Editing a minibinder against a Uma2 family endonuclease

The target was a Uma2 family endonuclease from Bacteroidota.

Target sequence: MGDIAVKEAPRKVKQPKKISIETFLRKYRKGGPGVKYEYNKGIIEKTEAMKFKEQFIANNIVNHFEKTKAAGEGGKIVQELEVWTSSDQWRKPDLSYITVEQTRAAAKGEEPIPEFIIEVISKNDKINEVKNKVYEYFNAGVKVLWHIFPEIKTVDVYRSPEDIQICSGSKICSAEPAVKGLKIKAKDIFKLP

Starting binder, 63 residues: MSIKLEVLIPQLRHFVKLLKKYKKMLESASPEEKEALAKQIKKIAKKIKKQKKKIKKEIKKEQ

This is the structural model for those sequences.
């Protein structure tokens, strides 16, 4: 039901050495200048942290979010939340929406899954890792995922790994149904203050 | 809290969620699905038991 046998690579191709998640958290959790590390079943995956020059994108999204009913009910958009997408997968998305109920649950030591996640994609990201992570997020319980491409000023809005709306210009990027009332024109996400 | 407990506790919670999910699926499963689900339930129940023992042991070490 959730376990699919994975064929091993041919013998003449060595597999990457796996490390424990304990070792990962001890050595890699903090990241470094401009980089984040994530953990995928023994394998460390390196991603770029959102750059300071891209922070205005997050600010635009938060400003629109603050006008929604979800914000009025105590929901928050937070940056670099540590998310256990499974028992052996650990992620740090650029932005996440959390409900007040999820905030309370986490404070009591639970591991809730944000229903809305935003990733800012850079040209240095490995495309296969990005695509595999989409499936991982939705399997974990994410309902809406945005990929933001700052260089070309577009947003890919996922409602499932196979339900994607590409948004640019005046096209509406919707976080529904995860965040009721959060709808932003793509151009407004990229608007300089 | 130790790094070990920071790993063991979220893992236990994930296993418990998965067990609940599989048990719910079993309620409406076909005969073929029931056999596969029963094997997964037994496997995850064993993981939960082992994980609880690891957590208890680690808590004692920190006392």
């Amino acid at each position: 039901m959730g376990d699919i046998a994975v064929k091993e690579a041919p013998r003449k191709v060595k597999q990457p050495k796996k490390i424990s998640i304990e070792t990962f958290l001890r050595k890699y959790r903090k990241g470094g200048p401009g980089v984040k590390y994530e953990y995928n079943k023994g394998i460390i995956e390196k991603t770029e942290a959102m750059k300071f020059k891209e922070q205005f994108i997050a600010n635009n999204i938060v400003n629109h979010f603050e006008k929604t009913k979800a914000a009025g009910e105590g929901g928050k958009i937070v940056q670099e939340l540590e998310v256990w997408t499974s028992s052996d997968q650990w992620r740090k998305p650029d932005l996440s929406y959390i409900t007040v109920e999820q905030t309370r649950a986490a404070a009591k030591g639970e591991e809730p899954i944000p229903e809305f996640i935003i990733e800012v994609i850079s040209k240095n990201d490995k495309i296969n890792e990005v695509k595999n992570k989409v499936y991982e997020y939705f399997n974990a319980g994410v309902k809406v995922l945005w990929h933001i491409f700052p260089e070309i000023k577009t947003v890919d809005v996922y409602r499932s790994p196979e339900d994607i709306q590409i948004c640019s210009g005046s096209k509406i990027c919707s976080a529904e149904p995860a965040v009721k009332g959060l709808k932003i024109k793509a151009k407004d996400i990229f608007k300089l203050p | 809290m130790s790094i070990k407990l920071e790993v063991l506790i979220p893992q236990l919670r994930h296993f418990v969620k998965l067990l609940k999910k599989y048990k719910k699926m079993l309620e409406s499963a076909s005969p073929e699905e029931k056999e596969a689900l029963a094997k997964q339930i037994k496997k995850i129940a064993k993981k939960i038991k082992k994980q609880k023992k690891k957590i208890k042991k680690e808590i004692k070490k920190e006392q």

All structures and binding effects here are computed predictions, not measurements.

The first design was I3L+Q11R, both in the binder's first helix. I3 had rested against target E22 and L25, while Q11 hydrogen-bonded to the backbone of target S87. What the pair produced was weaker predicted binding than the start. The model could not place this binder reliably, so no contacts explain the drop.

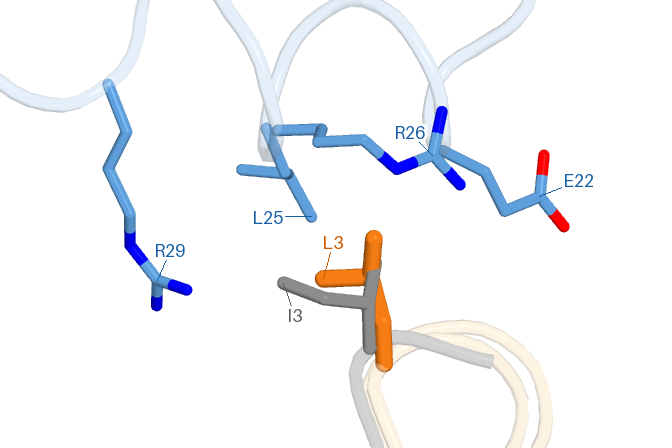
I3L near target E22, L25, R26 and R29, with the old side chain gray, the new one orange and target residues blue. The close-ups each come from a single predicted structure, whose polar contacts are dashed; the discussion ignores those that don't recur across predictions.

Next came P10K+K17R. P10 had lain against target W84 and E111, and K17 hydrogen-bonded to the E111 backbone. This pair was predicted to bind far more tightly than the start, and both edits were kept. K10 retained proline's partners and added a salt bridge to E111, as did the unedited binder R13. R17 kept the backbone bond and reached target I113. Positive charge probably suits this acidic loop, and removing proline may have steadied the helix, though the credit cannot be divided.

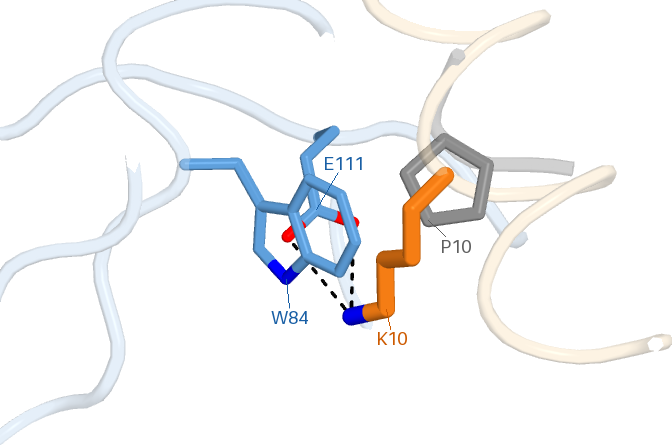
P10K beside target W84 and E111.

V7F+K10L changed the valine touching target I21 and W84, and the lysine paired with E111. The binder carrying them was predicted to fall far short of the best design so far. No dependable bound structure emerged. Phenylalanine may be too bulky here, and leucine cannot form a salt bridge.

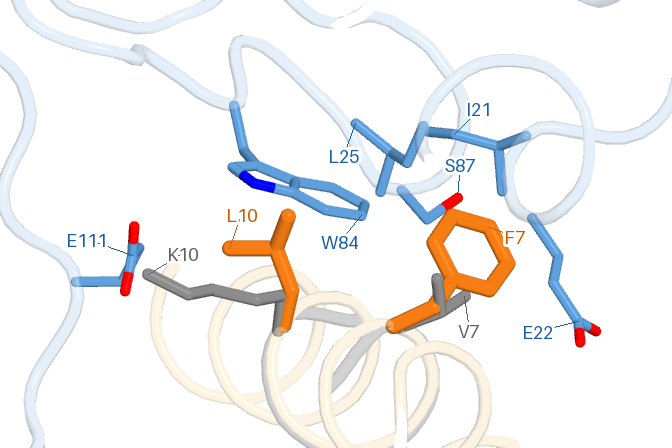
V7F+K10L laid onto the earlier pose, with target I21, L25, W84 and E111.

H14L+R17V replaced the histidine against target S86 and S87, and the arginine bonded to the E111 backbone. In this variant, the modelled association was weaker. L14 shifted to W84 and E111, while V17 had no lasting contact. Valine is short and has no side-chain hydrogen-bond donor, a plausible part of the cost.

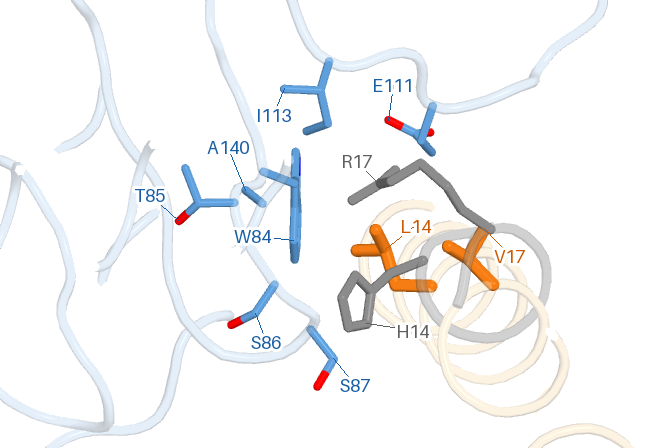
H14L+R17V among target W84, S86, S87, E111 and I113.

K4H+K10R altered the lysine against target E22 and the one against W84 and E111. The result was much weaker predicted binding. H4 hydrogen-bonded to E22 and R10 kept the salt bridge, but binder V7 lost W84 and Q11 lost S87. The new side chains may have nudged the helix out of register, sacrificing their neighbours' contacts.

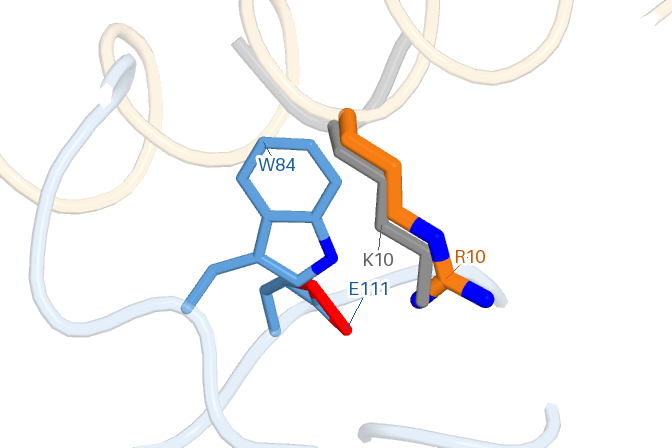
K10R beside target W84 and E111.

K4A+R17L took away the lysine on target E22 and the arginine reaching E111 and I113. This pair was probably looser than the best design so far, according to the model. A4 only grazed E22 and R26, and L17 touched E111 without a hydrogen bond. Both edits removed positive charge near a glutamate, which may explain the loss.

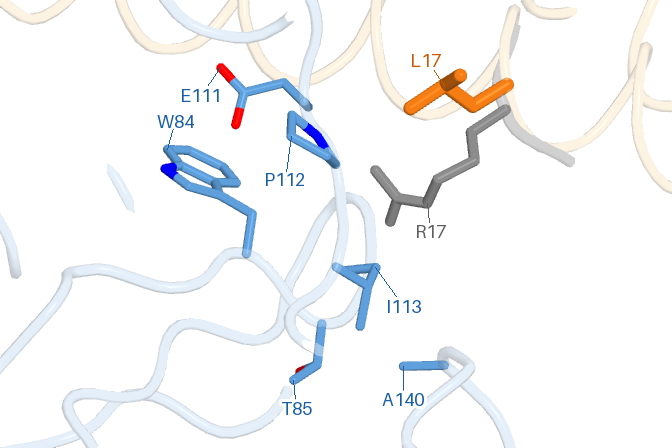
R17L near target W84, E111 and I113.

K4D+F15T changed the lysine on target E22 and the phenylalanine on S87. The binder carrying them badly underperformed in predicted binding. D4 gained a salt bridge to target R26 but sat close to the like-charged E22, and T15 lost hold of S87. Repulsion and lost packing presumably outweighed the new bridge.

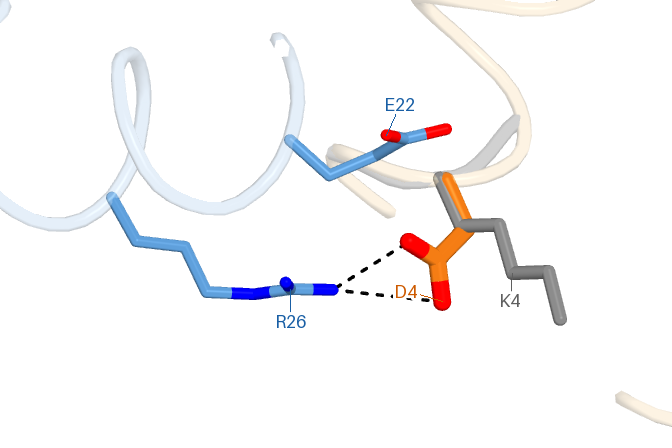
D at binder position 4, from K4D, with target E22 and R26.

V7P+L18Y edited the valine on target I21 and W84, plus a first-helix leucine with no regular target contact. In this variant, binding was computed to be far weaker, and the binder's placement was uncertain. Proline lacks the backbone NH that a helix needs and may have distorted this one, although Y18 could also have contributed.

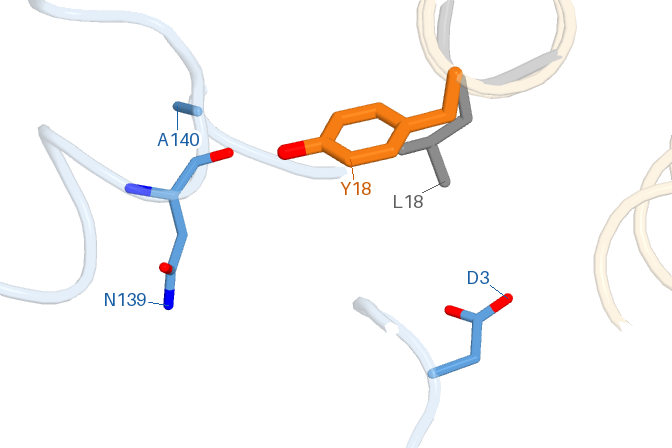
L18Y laid onto the earlier pose, with target D3, N139 and A140.

K4P+R17V again replaced the residues touching target E22 and the E111 backbone. What they produced was a large drop in predicted binding. P4 still met E22, but V17 made no stable contact. The fall was greater than with H14L+R17V, hinting that proline, or the missing lysine, added its own cost.

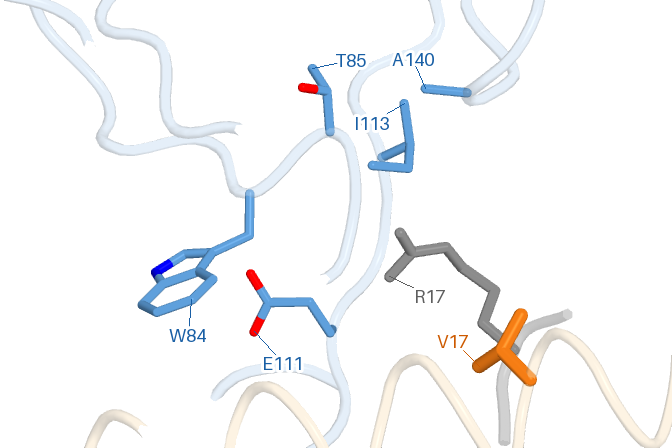
R17V near target W84, E111 and I113.

I3L+F15Y made conservative changes to the isoleucine on target E22, L25 and R26, and the phenylalanine on S87. The model flagged this pair as probably looser. Both new residues kept those partners, yet binder V7 lost I21 and R13 lost its bridge to E111. Even similar side chains may shift how a helix sits.

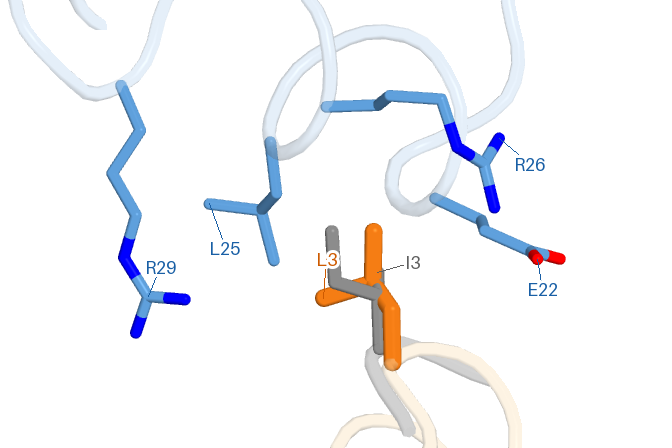
I3L with target E22, L25, R26 and R29.

H14Y+E58Q changed the histidine on target S86 and S87, and a second-helix glutamate with no consistent target contact. The binder carrying them outperformed the best design so far in predicted binding, and both edits were carried forward. Y14 spread across T85, S86 and S87, and binder K20 gained a salt bridge to target E110. The larger ring probably covers this stretch better. Q58 stayed off the interface, though removing its negative charge may also have helped.

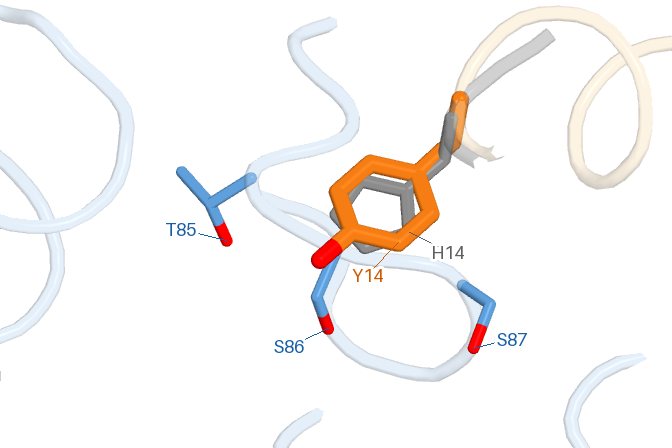
H14Y against target T85, S86 and S87.

R13A+A45S removed an arginine that hydrogen-bonded to the target G109 backbone and bridged to E111, and changed a second-helix alanine away from the interface. In this variant, predicted binding was about as strong as before, and the edits were not kept. A13 merely touched E111, and S45 stayed clear of the target. R13's bonds were apparently dispensable, perhaps because binder K10 also paired with E111.

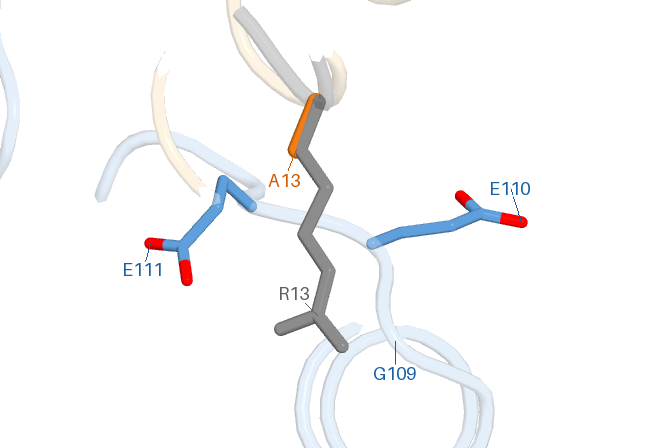
R13A near target G109, E110 and E111.

F15W+A38L enlarged the ring on target S87 and another second-helix alanine outside the interface. The outcome was essentially unaltered predicted binding, so neither was adopted. W15 still lay on S87, and L38 found no partner. The extra bulk seemingly had nothing more to grip.

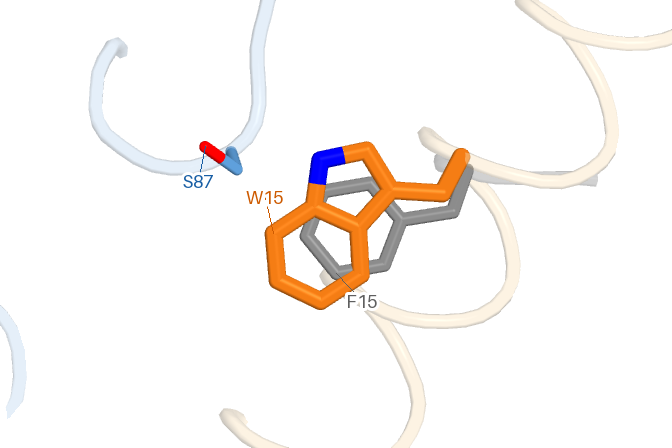
F15W beside target S87.

Y14H+R17N replaced the tyrosine spanning target T85 to S87 and the arginine now bonded to the backbones of W84 and E111. This pair was predicted to be far looser. H14 gave up T85, N17 hardly reached E111, and binder R13 and K20 lost their salt bridges. Asparagine can donate hydrogen bonds but is probably too short here.

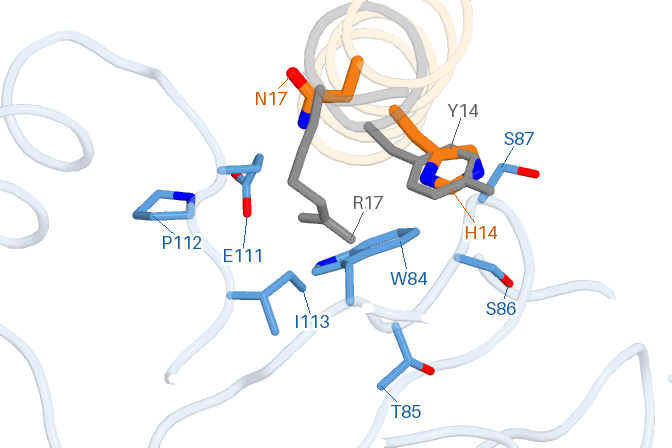
Y14H+R17N among target W84, T85, S86, S87 and E111.

R13Q+Y14L changed the arginine on target G109 and E111, and the tyrosine on T85 to S87. The binder carrying them trailed the best design so far in modelled binding. Q13 touched the loop without arginine's bonds, and L14 traded T85 for W84 and E111. Binder R17 gained a bond to the T85 backbone, but V7 lost W84 and K20 lost E110. Since alanine had been tolerated at position 13, losing tyrosine was the likelier cause.

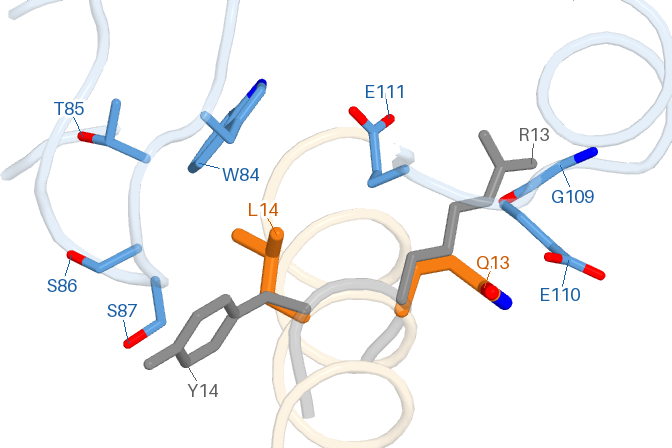
R13Q+Y14L near target W84 through S87 and G109 through E111.

Y14R+K20R put arginine in place of that same tyrosine and the lysine paired with target E110. In this variant, the computed association was much weaker, with no trustworthy structure to inspect. A flexible, charged chain may be a poor substitute for the ring, though R20 could share the blame.

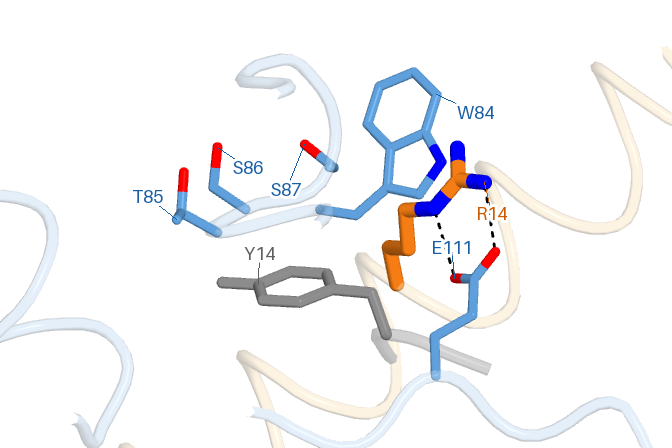
Y14R near target W84, T85, S86, S87 and E111.

E6D+K20R changed the glutamate bridging to target R29, near E82, and the lysine bridging to E110. What they produced was far weaker predicted binding. R20 kept its bridge, but D6 scarcely reached R29. Binder K10 lost its bridge to E111 and sat near the like-charged R29, while I3 lost L25 and K4 lost E22. Aspartate, one carbon shorter, may have failed to anchor this end of the helix.

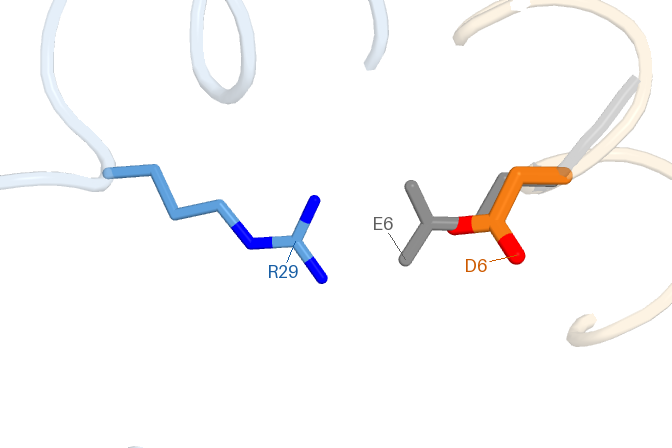
E6D beside target R29.

V7E+K10L replaced the valine on target I21, E22 and W84, and the lysine on W84 and E111. The model flagged this pair as much looser and gave it no settled position. Glutamate would put negative charge against a greasy patch and near E22, while leucine would forfeit the salt bridge. Either could account for the drop.

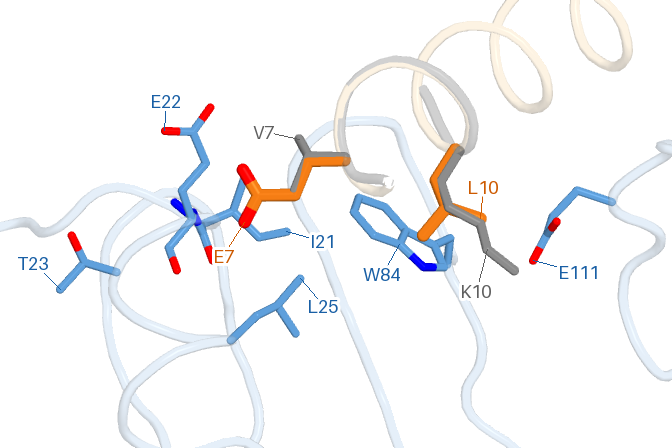
V7E+K10L laid onto the earlier pose, with target I21, E22, W84 and E111.

The best design overall carried P10K+K17R+H14Y+E58Q. It was predicted to bind far better than the start, with a confidently modelled interface.

Final binder: MSIKLEVLIKQLRYFVRLLKKYKKMLESASPEEKEALAKQIKKIAKKIKKQKKKIKKQIKKEQ

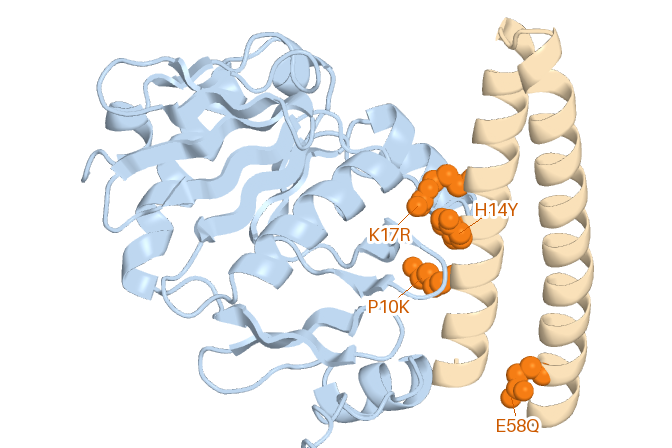
The final complex, with the target pale blue, the binder pale orange and side chains changed from the start as orange spheres.

Edits always came in pairs, so individual preferences remain inferences. The predictions favor one intact helix carrying the interface. At its start, they favor binder I3 on target L25, K4 beside E22, a glutamate at position 6 long enough to reach R29, and a compact hydrophobic V7 on I21 and W84. Farther along, they favor K10 pairing with target E111, Q11 bonding to the S87 backbone, Y14 covering T85 to S87, a long donor such as R17 reaching the W84 and E111 backbones, and K20 beside E110. Position 15 appears to suit an aromatic ring, with no gain from a larger one, while position 13 seems more forgiving.

The predictions argue against proline in this helix, acidic residues near target E22, bulk at binder position 7, and shortening the side chains at 6 or 17. Even swaps that preserved charge or hydrophobicity appeared in designs with weaker predicted binding, so this target seems to want the right length and shape as well as the right chemistry.